User: A tyrosine lies in a patch bordered by arginines on my target, an ArsR family DNA-binding transcriptional regulator from Jiangella alkaliphila. How does this minibinder meet it?

Target: MYRHGMTLTATISHAEAVTRLGRALADETRTQILLALREAPAIPSDLADALGVSRQVMSNQLACLRGCDLVAAVREGRHTWYRLSDDHIAHALDELLRVTLFVDPGCCSTEGCTCS

Starting binder: GERRRLFRRKARLARRFAREHPRFRPIGLRLAALADAIADRYDDADDDSEAALFAGGGGALYFLLQFAADDAFDLYEDDPVLNDFLEEFLRDIQ

In silico complex, binder last:
């Protein structure tokens, strides 16, 4: 159904796309991987070491990110490097970080509080 | 399908390498087991694409295989016998 400005079909598809991205970001390890790759491309073993996670955990999370097209492989030399698939992903992470500067620290500042 | 057969061939290549080069036997056997595990995932899939591998949960095995290959490169400092094998092993599976 067309209306002036954004169509109802485009609005629905944009919500679905953003929701999929949100589900991908709903894991702290996956988010840490994306933030690390925002800084520079990396090989999986370096990511696992830097983040202090097991190879099984890293393998699972990278498989998810690659299946979602958030990271892309680049073979260079004898290693396969990973980077963010698109600069817009890096820019979106930047904007998300700016949003978190306005989140009330009290949400997680009470003794023993976790964000739930 | 074609990718299933590819990974079965890679497993056989890795086992042959392990037999011919005993100092690399643990590396060859580990890569063979991972290649066979990936091929097993293609047996369960409806299609033979890389996307189907990742949708079916086999993507983690691909990254574990990548970890094993990277470890081999790091531990043996560009050994020409190992490098020749790894180049052949990794060809077409990326």
């Amino acid at each position: 159904m067309y209306r002036h400005g954004m169509t109802l079909t485009a609005t629905i598809s944009h919500a679905e796309a953003v929701t999929r991205l949100g589900r991908a970001l709903a894991d702290e390890t996956r988010t840490q991987i994306l933030l690390a790759l925002r800084e520079a491309p990396a090989i999986p073993s370096d990511l696992a070491d830097a983040l202090g996670v097991s190879r099984q955990v890293m393998s699972n999370q990278l498989a998810c990110l690659r299946g979602c097209d958030l990271v892309a492989a680049v073979r260079e030399g004898r290693h396969t490097w990973y980077r963010l698939s698109d600069d817009h992903i890096a820019h979106a992470l930047d904007e998300l970080l700016r949003v978190t500067l306005f989140v009330d620290p009290g949400c997680c500042s009470t003794e023993g509080c976790t964000c739930s | 399908g074609e990718r299933r057969r590819l990974f079965r061939r890679k497993a056989r290549l890795a086992r042959r390498f392990a037999r011919e080069h005993p100092r690399f036997r643990p590396i060859g056997l580990r890569l063979a087991a991972l290649a066979d595990a990936i091929a097993d995932r293609y047996d369960d899939a409806d299609d033979d694409s890389e996307a189907a591998l990742f949708a079916g949960g086999g993507g983690a095995l691909y990254f574990l295989l990548q970890f094993a290959a990277d470890d081999a490169f790091d531990l043996y400092e560009d050994d020409p016998v190992l490098n020749d094998f790894l180049e052949e092993f990794l060809r077409d599976i990326q």

Advisor: All structures and binding effects here are computed, and none is measured. The binder's fourth helix sets Phe63 against that tyrosine, target Tyr82, and Phe67 against target Pro44 and Met58. Binder Glu50 and Asp71 form salt bridges with target Arg66 and Arg55, respectively.

User: What do the binder substitutions Phe63Ile and Phe73Tyr do?

Advisor: Predicted affinity falls. Binder Phe63 lay against target Pro44, Leu62 and Tyr82, and Phe73 against target Arg78. The mutant cannot be placed reliably, so its contacts offer no explanation.

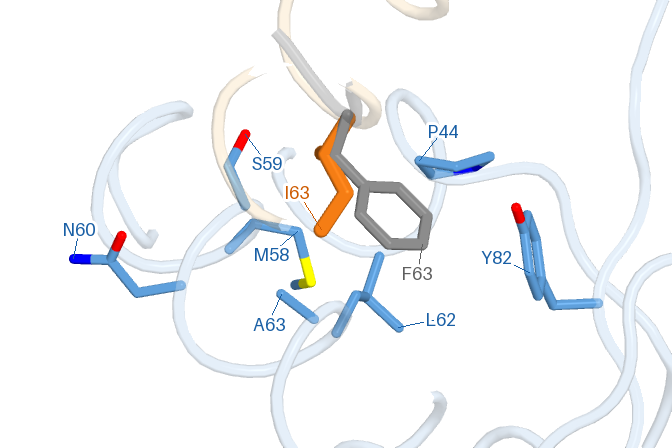
Phe63Ile overlaid on the parent's pose near target Pro44, Leu62 and Tyr82, with the old side chain gray, the new orange and target residues blue. The close-ups each come from a single predicted structure, whose polar contacts are dashed; the text goes by what most predictions agree on, which may be fewer bonds.

User: And Gln94Asp, at the binder's tail?

Advisor: Predicted affinity holds about level. Either side chain rests against target Arg75, and the added negative charge makes no salt bridge.

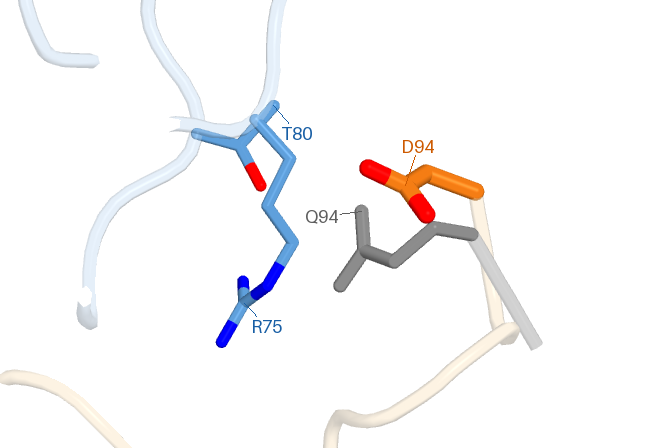
Gln94Asp beside target Arg75 and Thr80.

User: What about Phe63Ile with Asn83Asp?

Advisor: This mutant is predicted to bind about as well. The smaller Ile63 loses target Pro44 and Tyr82, while Asp83 in the fifth helix gains a salt bridge to target Arg78. These may offset each other, and the parent sequence stays unchanged.

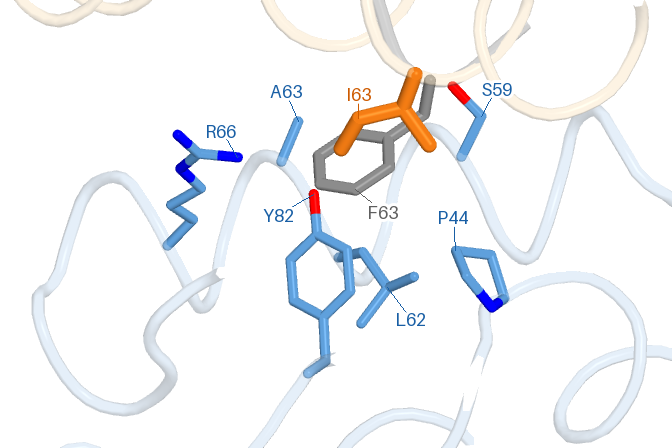
Phe63Ile near target Ser59, Leu62 and Ala63.

User: How do Leu64Gln and Glu77Pro fare?

Advisor: Predicted affinity rises, and this becomes the parent sequence. Leu64 lay against polar target Gln56 and Ser59, whereas glutamine hydrogen bonds to Gln56. In the binder's loop, Pro77 gains a backbone hydrogen bond to target Arg78, perhaps by stiffening the chain. Either substitution could be responsible.

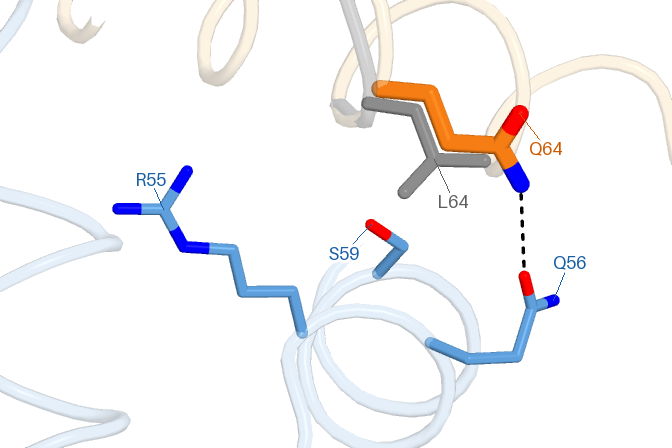
Leu64Gln beside target Gln56 and Ser59.

User: What about Ala60Val with Phe67Tyr?

Advisor: They are predicted to destabilize the complex greatly, leaving no dependable pose. Ala60 sat against target Ser59 and Asn60, and Phe67 against target Pro44 and Met58. Extra bulk or a buried hydroxyl might fit poorly there.

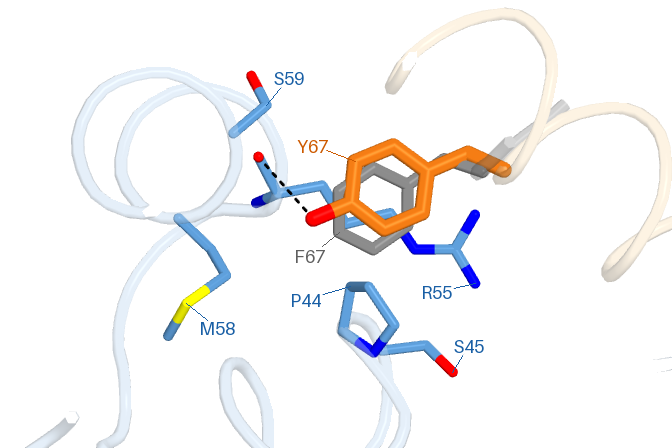
Phe67Tyr near target Pro44, Arg55 and Met58.

User: And Tyr62Ile with Phe73Tyr?

Advisor: The mutant is predicted to bind better, and both substitutions carry forward. Tyr62 only grazed target Arg66 and Tyr82, and Ile62 makes no lasting contact. Tyr73 still leans on target Arg78, while binder Gln64 gains a hydrogen bond to target Ser59. The benefit may be indirect.

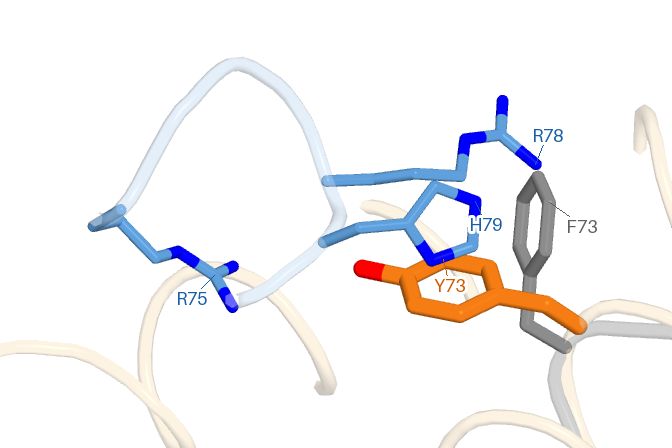
Phe73Tyr beside target Arg78 and His79.

User: What happens with Phe67Leu and Pro77Ala?

Advisor: Predicted affinity falls sharply, and the binder's placement becomes uncertain. Leucine may not cover target Pro44 and Met58 as the ring did, and alanine may loosen the loop that bonded to target Arg78.

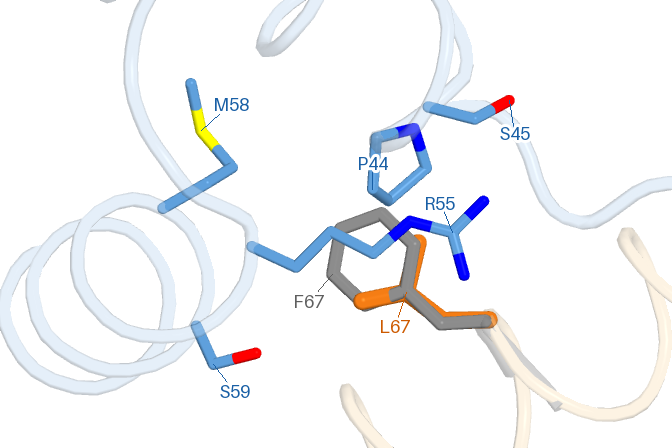
Phe67Leu overlaid on the parent's pose near target Pro44, Arg55 and Met58.

User: How about Glu50Asp and Phe54Ser, in the third helix?

Advisor: This mutant is predicted to bind worse. Asp50 keeps the salt bridge to target Arg66. Phe54 covered target Ala63, Arg66 and Gly67, but serine only skims Gly67, so lost packing is a plausible cause.

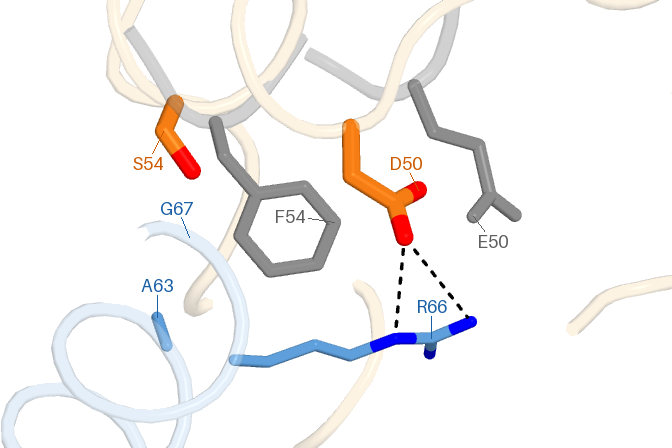
Phe54Ser and Glu50Asp near target Ala63, Arg66 and Gly67.

User: What does Phe63Ile do alone?

Advisor: Predicted affinity rises greatly, giving a new parent sequence. Like the ring, isoleucine touches target Pro44, Ser59, Leu62, Ala63 and Tyr82. Binder Gln94 gains a backbone hydrogen bond to target Arg66, while binder Gln64 loses its bond to Ser59. A compact branched chain may seat better, though the contacts hardly explain so large a gain. Its earlier pairings brought no benefit, so context seems to matter.

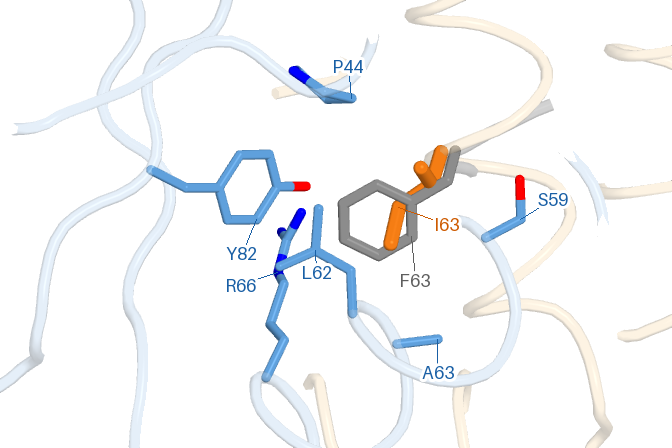
Phe63Ile among target Pro44, Leu62, Ala63 and Tyr82.

User: And Asp70Gln with Asn83Asp?

Advisor: Predicted affinity is essentially unchanged, so neither is kept. Gln70 preserves the hydrogen bond to target His79, and Asp83 turns a faint contact with target Arg78 into a salt bridge, but binder Ile63 loses target Pro44.

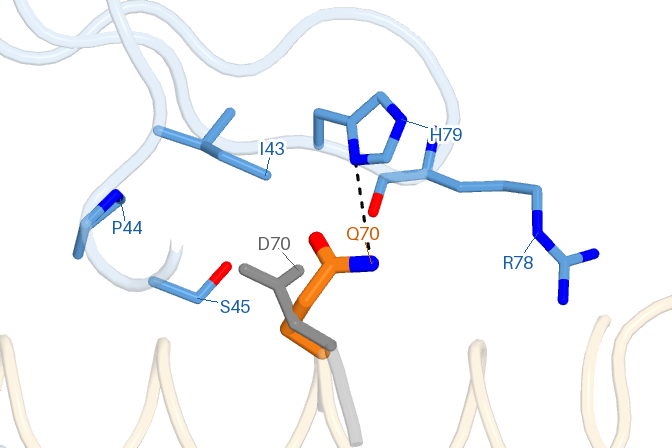
Asp70Gln near target Arg78 and His79.

User: What about Glu50Asp with Gln64Leu?

Advisor: The mutant is predicted to bind far worse. Asp50 still pairs with target Arg66, and Leu64 presses on target Ser59, which glutamine only brushed. Binder Gln94 loses its backbone bond to Arg66. A shorter acid or a greasy group on polar surface might shift the binder, but the size of the drop is unexplained.

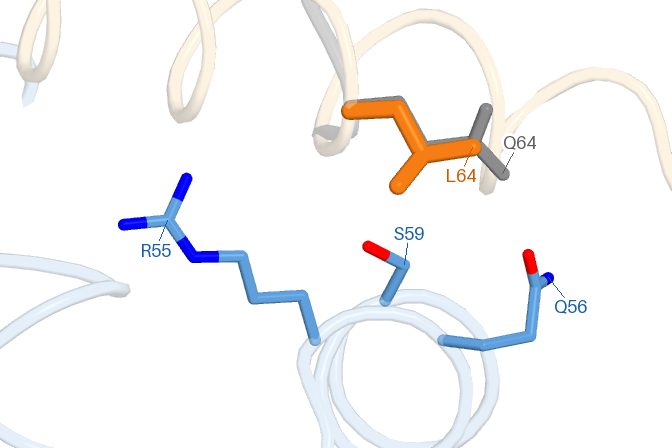
Gln64Leu beside target Gln56 and Ser59.

User: How do Gln66Glu and Glu87Asp fare?

Advisor: They are predicted to destabilize the complex. Binder Glu66 gains a salt bridge to target Arg66 and still hydrogen bonds to target Tyr82, but stops packing against it. Asp87 just reaches target Arg78. Losses elsewhere, including binder Asp70's hydrogen bond to target His79, may outweigh the new bridge.

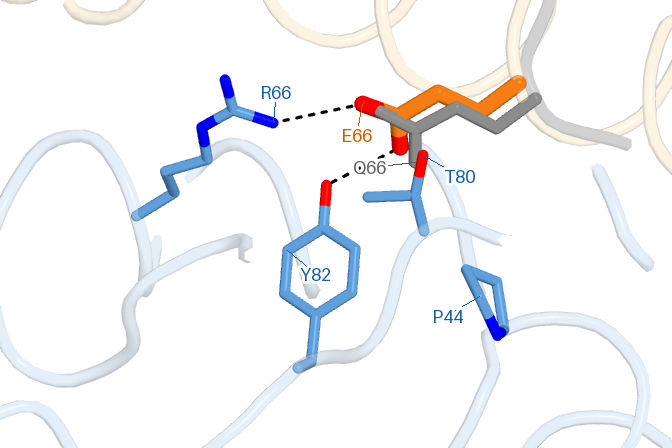
Gln66Glu near target Arg66, Thr80 and Tyr82.

User: And Asp70Gln with Gln94Asp?

Advisor: Predicted affinity falls. Gln70 keeps the bond to target His79. Asp94 gains a salt bridge to target Arg66 but gives up hydrogen bonds to that arginine and to the backbone of target Ala73, possibly a poor trade.

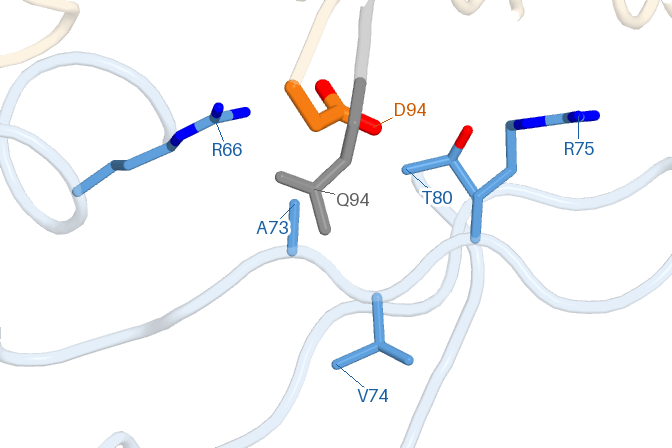
Gln94Asp near target Arg66, Ala73 and Arg75.

User: What do Glu50Lys and Phe54Ser do?

Advisor: Together they are predicted to bind worse. Lys50 pairs with target Asp69 but puts positive charge beside target Arg66, where glutamate made a salt bridge. Ser54 loses most of the ring's packing. Either could hurt.

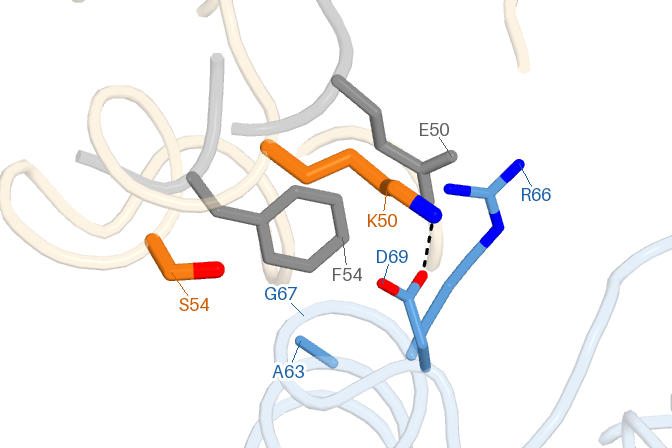
Phe54Ser and Glu50Lys near target Arg66, Gly67 and Asp69.

User: How about Gln64Asn with Leu90Asp?

Advisor: Predicted affinity falls. Asn64 hydrogen bonds to target Ser59, and Asp90 adds a salt bridge to target Arg75, where leucine only packed. However, binder Gln66 loses packing on target Tyr82, and binder Gln94 its backbone bond to target Arg66. The new polar contacts may not repay the cost of shedding water.

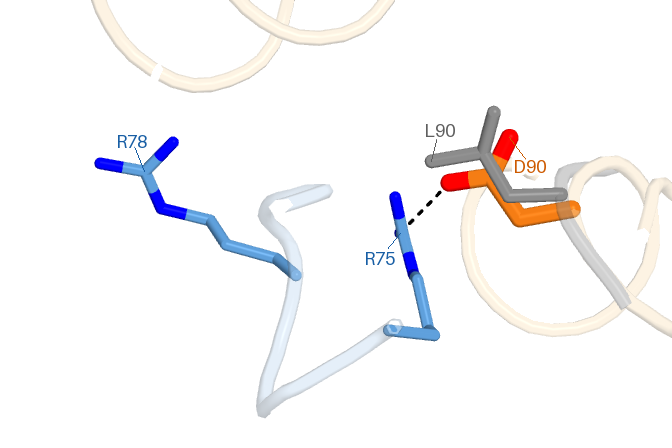
Leu90Asp beside target Arg75 and Arg78.

User: What does Gln66Glu do alone?

Advisor: It is predicted to destabilize the complex. Glutamate again trades packing on target Tyr82 for a salt bridge to target Arg66, and binder Gln94 loses its backbone bond to that arginine. The neutral amide seems better suited here.

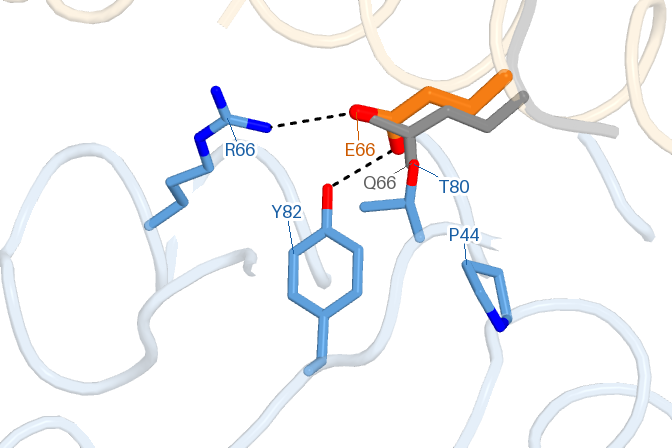
Gln66Glu among target Pro44, Arg66, Thr80 and Tyr82.

User: And Phe54Tyr with Ala60Lys?

Advisor: This mutant is predicted to bind worse. Tyr54 keeps the ring's contacts, Lys60 extends from target Ser59 to Asn60, and binder Gln94 loses its backbone bond to target Arg66. Lysine may crowd the interface, though the hydroxyl could also matter.

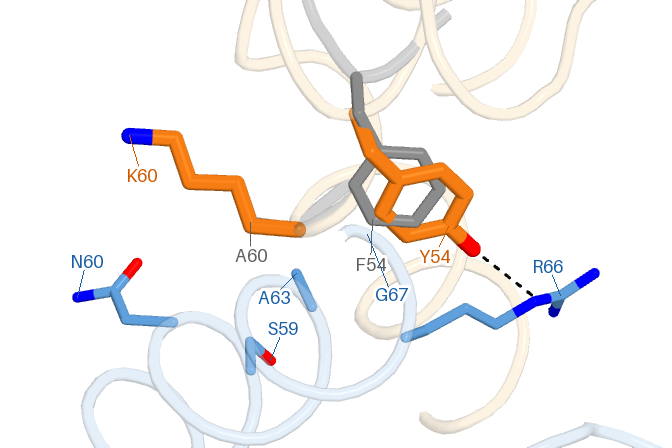
Phe54Tyr and Ala60Lys near target Ser59, Asn60, Ala63 and Arg66.

User: Which design comes out best?

Advisor: The one carrying Tyr62Ile, Phe63Ile, Leu64Gln, Phe73Tyr and Glu77Pro, which is predicted to bind far better than the start.

Final binder: GERRRLFRRKARLARRFAREHPRFRPIGLRLAALADAIADRYDDADDDSEAALFAGGGGALIIQLQFAADDAYDLYPDDPVLNDFLEEFLRDIQ

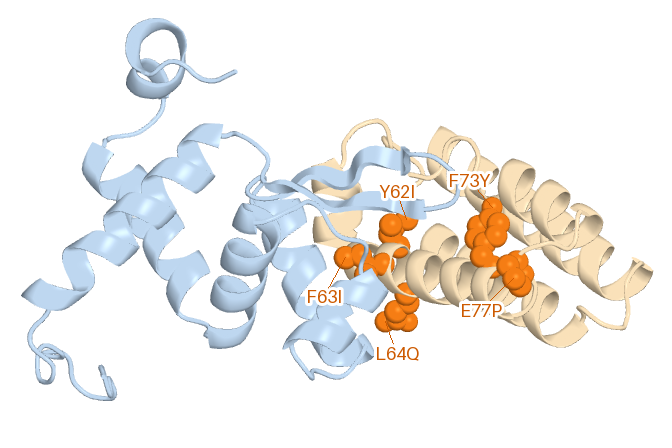
The final complex, with the target pale blue, the binder pale orange and substituted side chains as orange spheres.

User: What does this target want from a binder?

Advisor: The predictions favor a hydrophobic center: binder Ile63 against target Leu62 and Tyr82, Phe67 over target Pro44 and Met58, and Phe54 over target Ala63 and Gly67, with a small Ala60 alongside. Around it they favor neutral glutamines at binder positions 64, 66 and 94. The best design also meets target Arg78 with Tyr73 and Pro77, and keeps the acids Glu50, Asp70 and the untested Asp71 facing target Arg66, His79 and Arg55, respectively.

They argue against adding acids merely because the target offers arginines, since no mutant with a new salt bridge improves. They also disfavor replacing the binder's phenylalanines at 54 and 67 or enlarging position 60, although that evidence comes only from paired substitutions.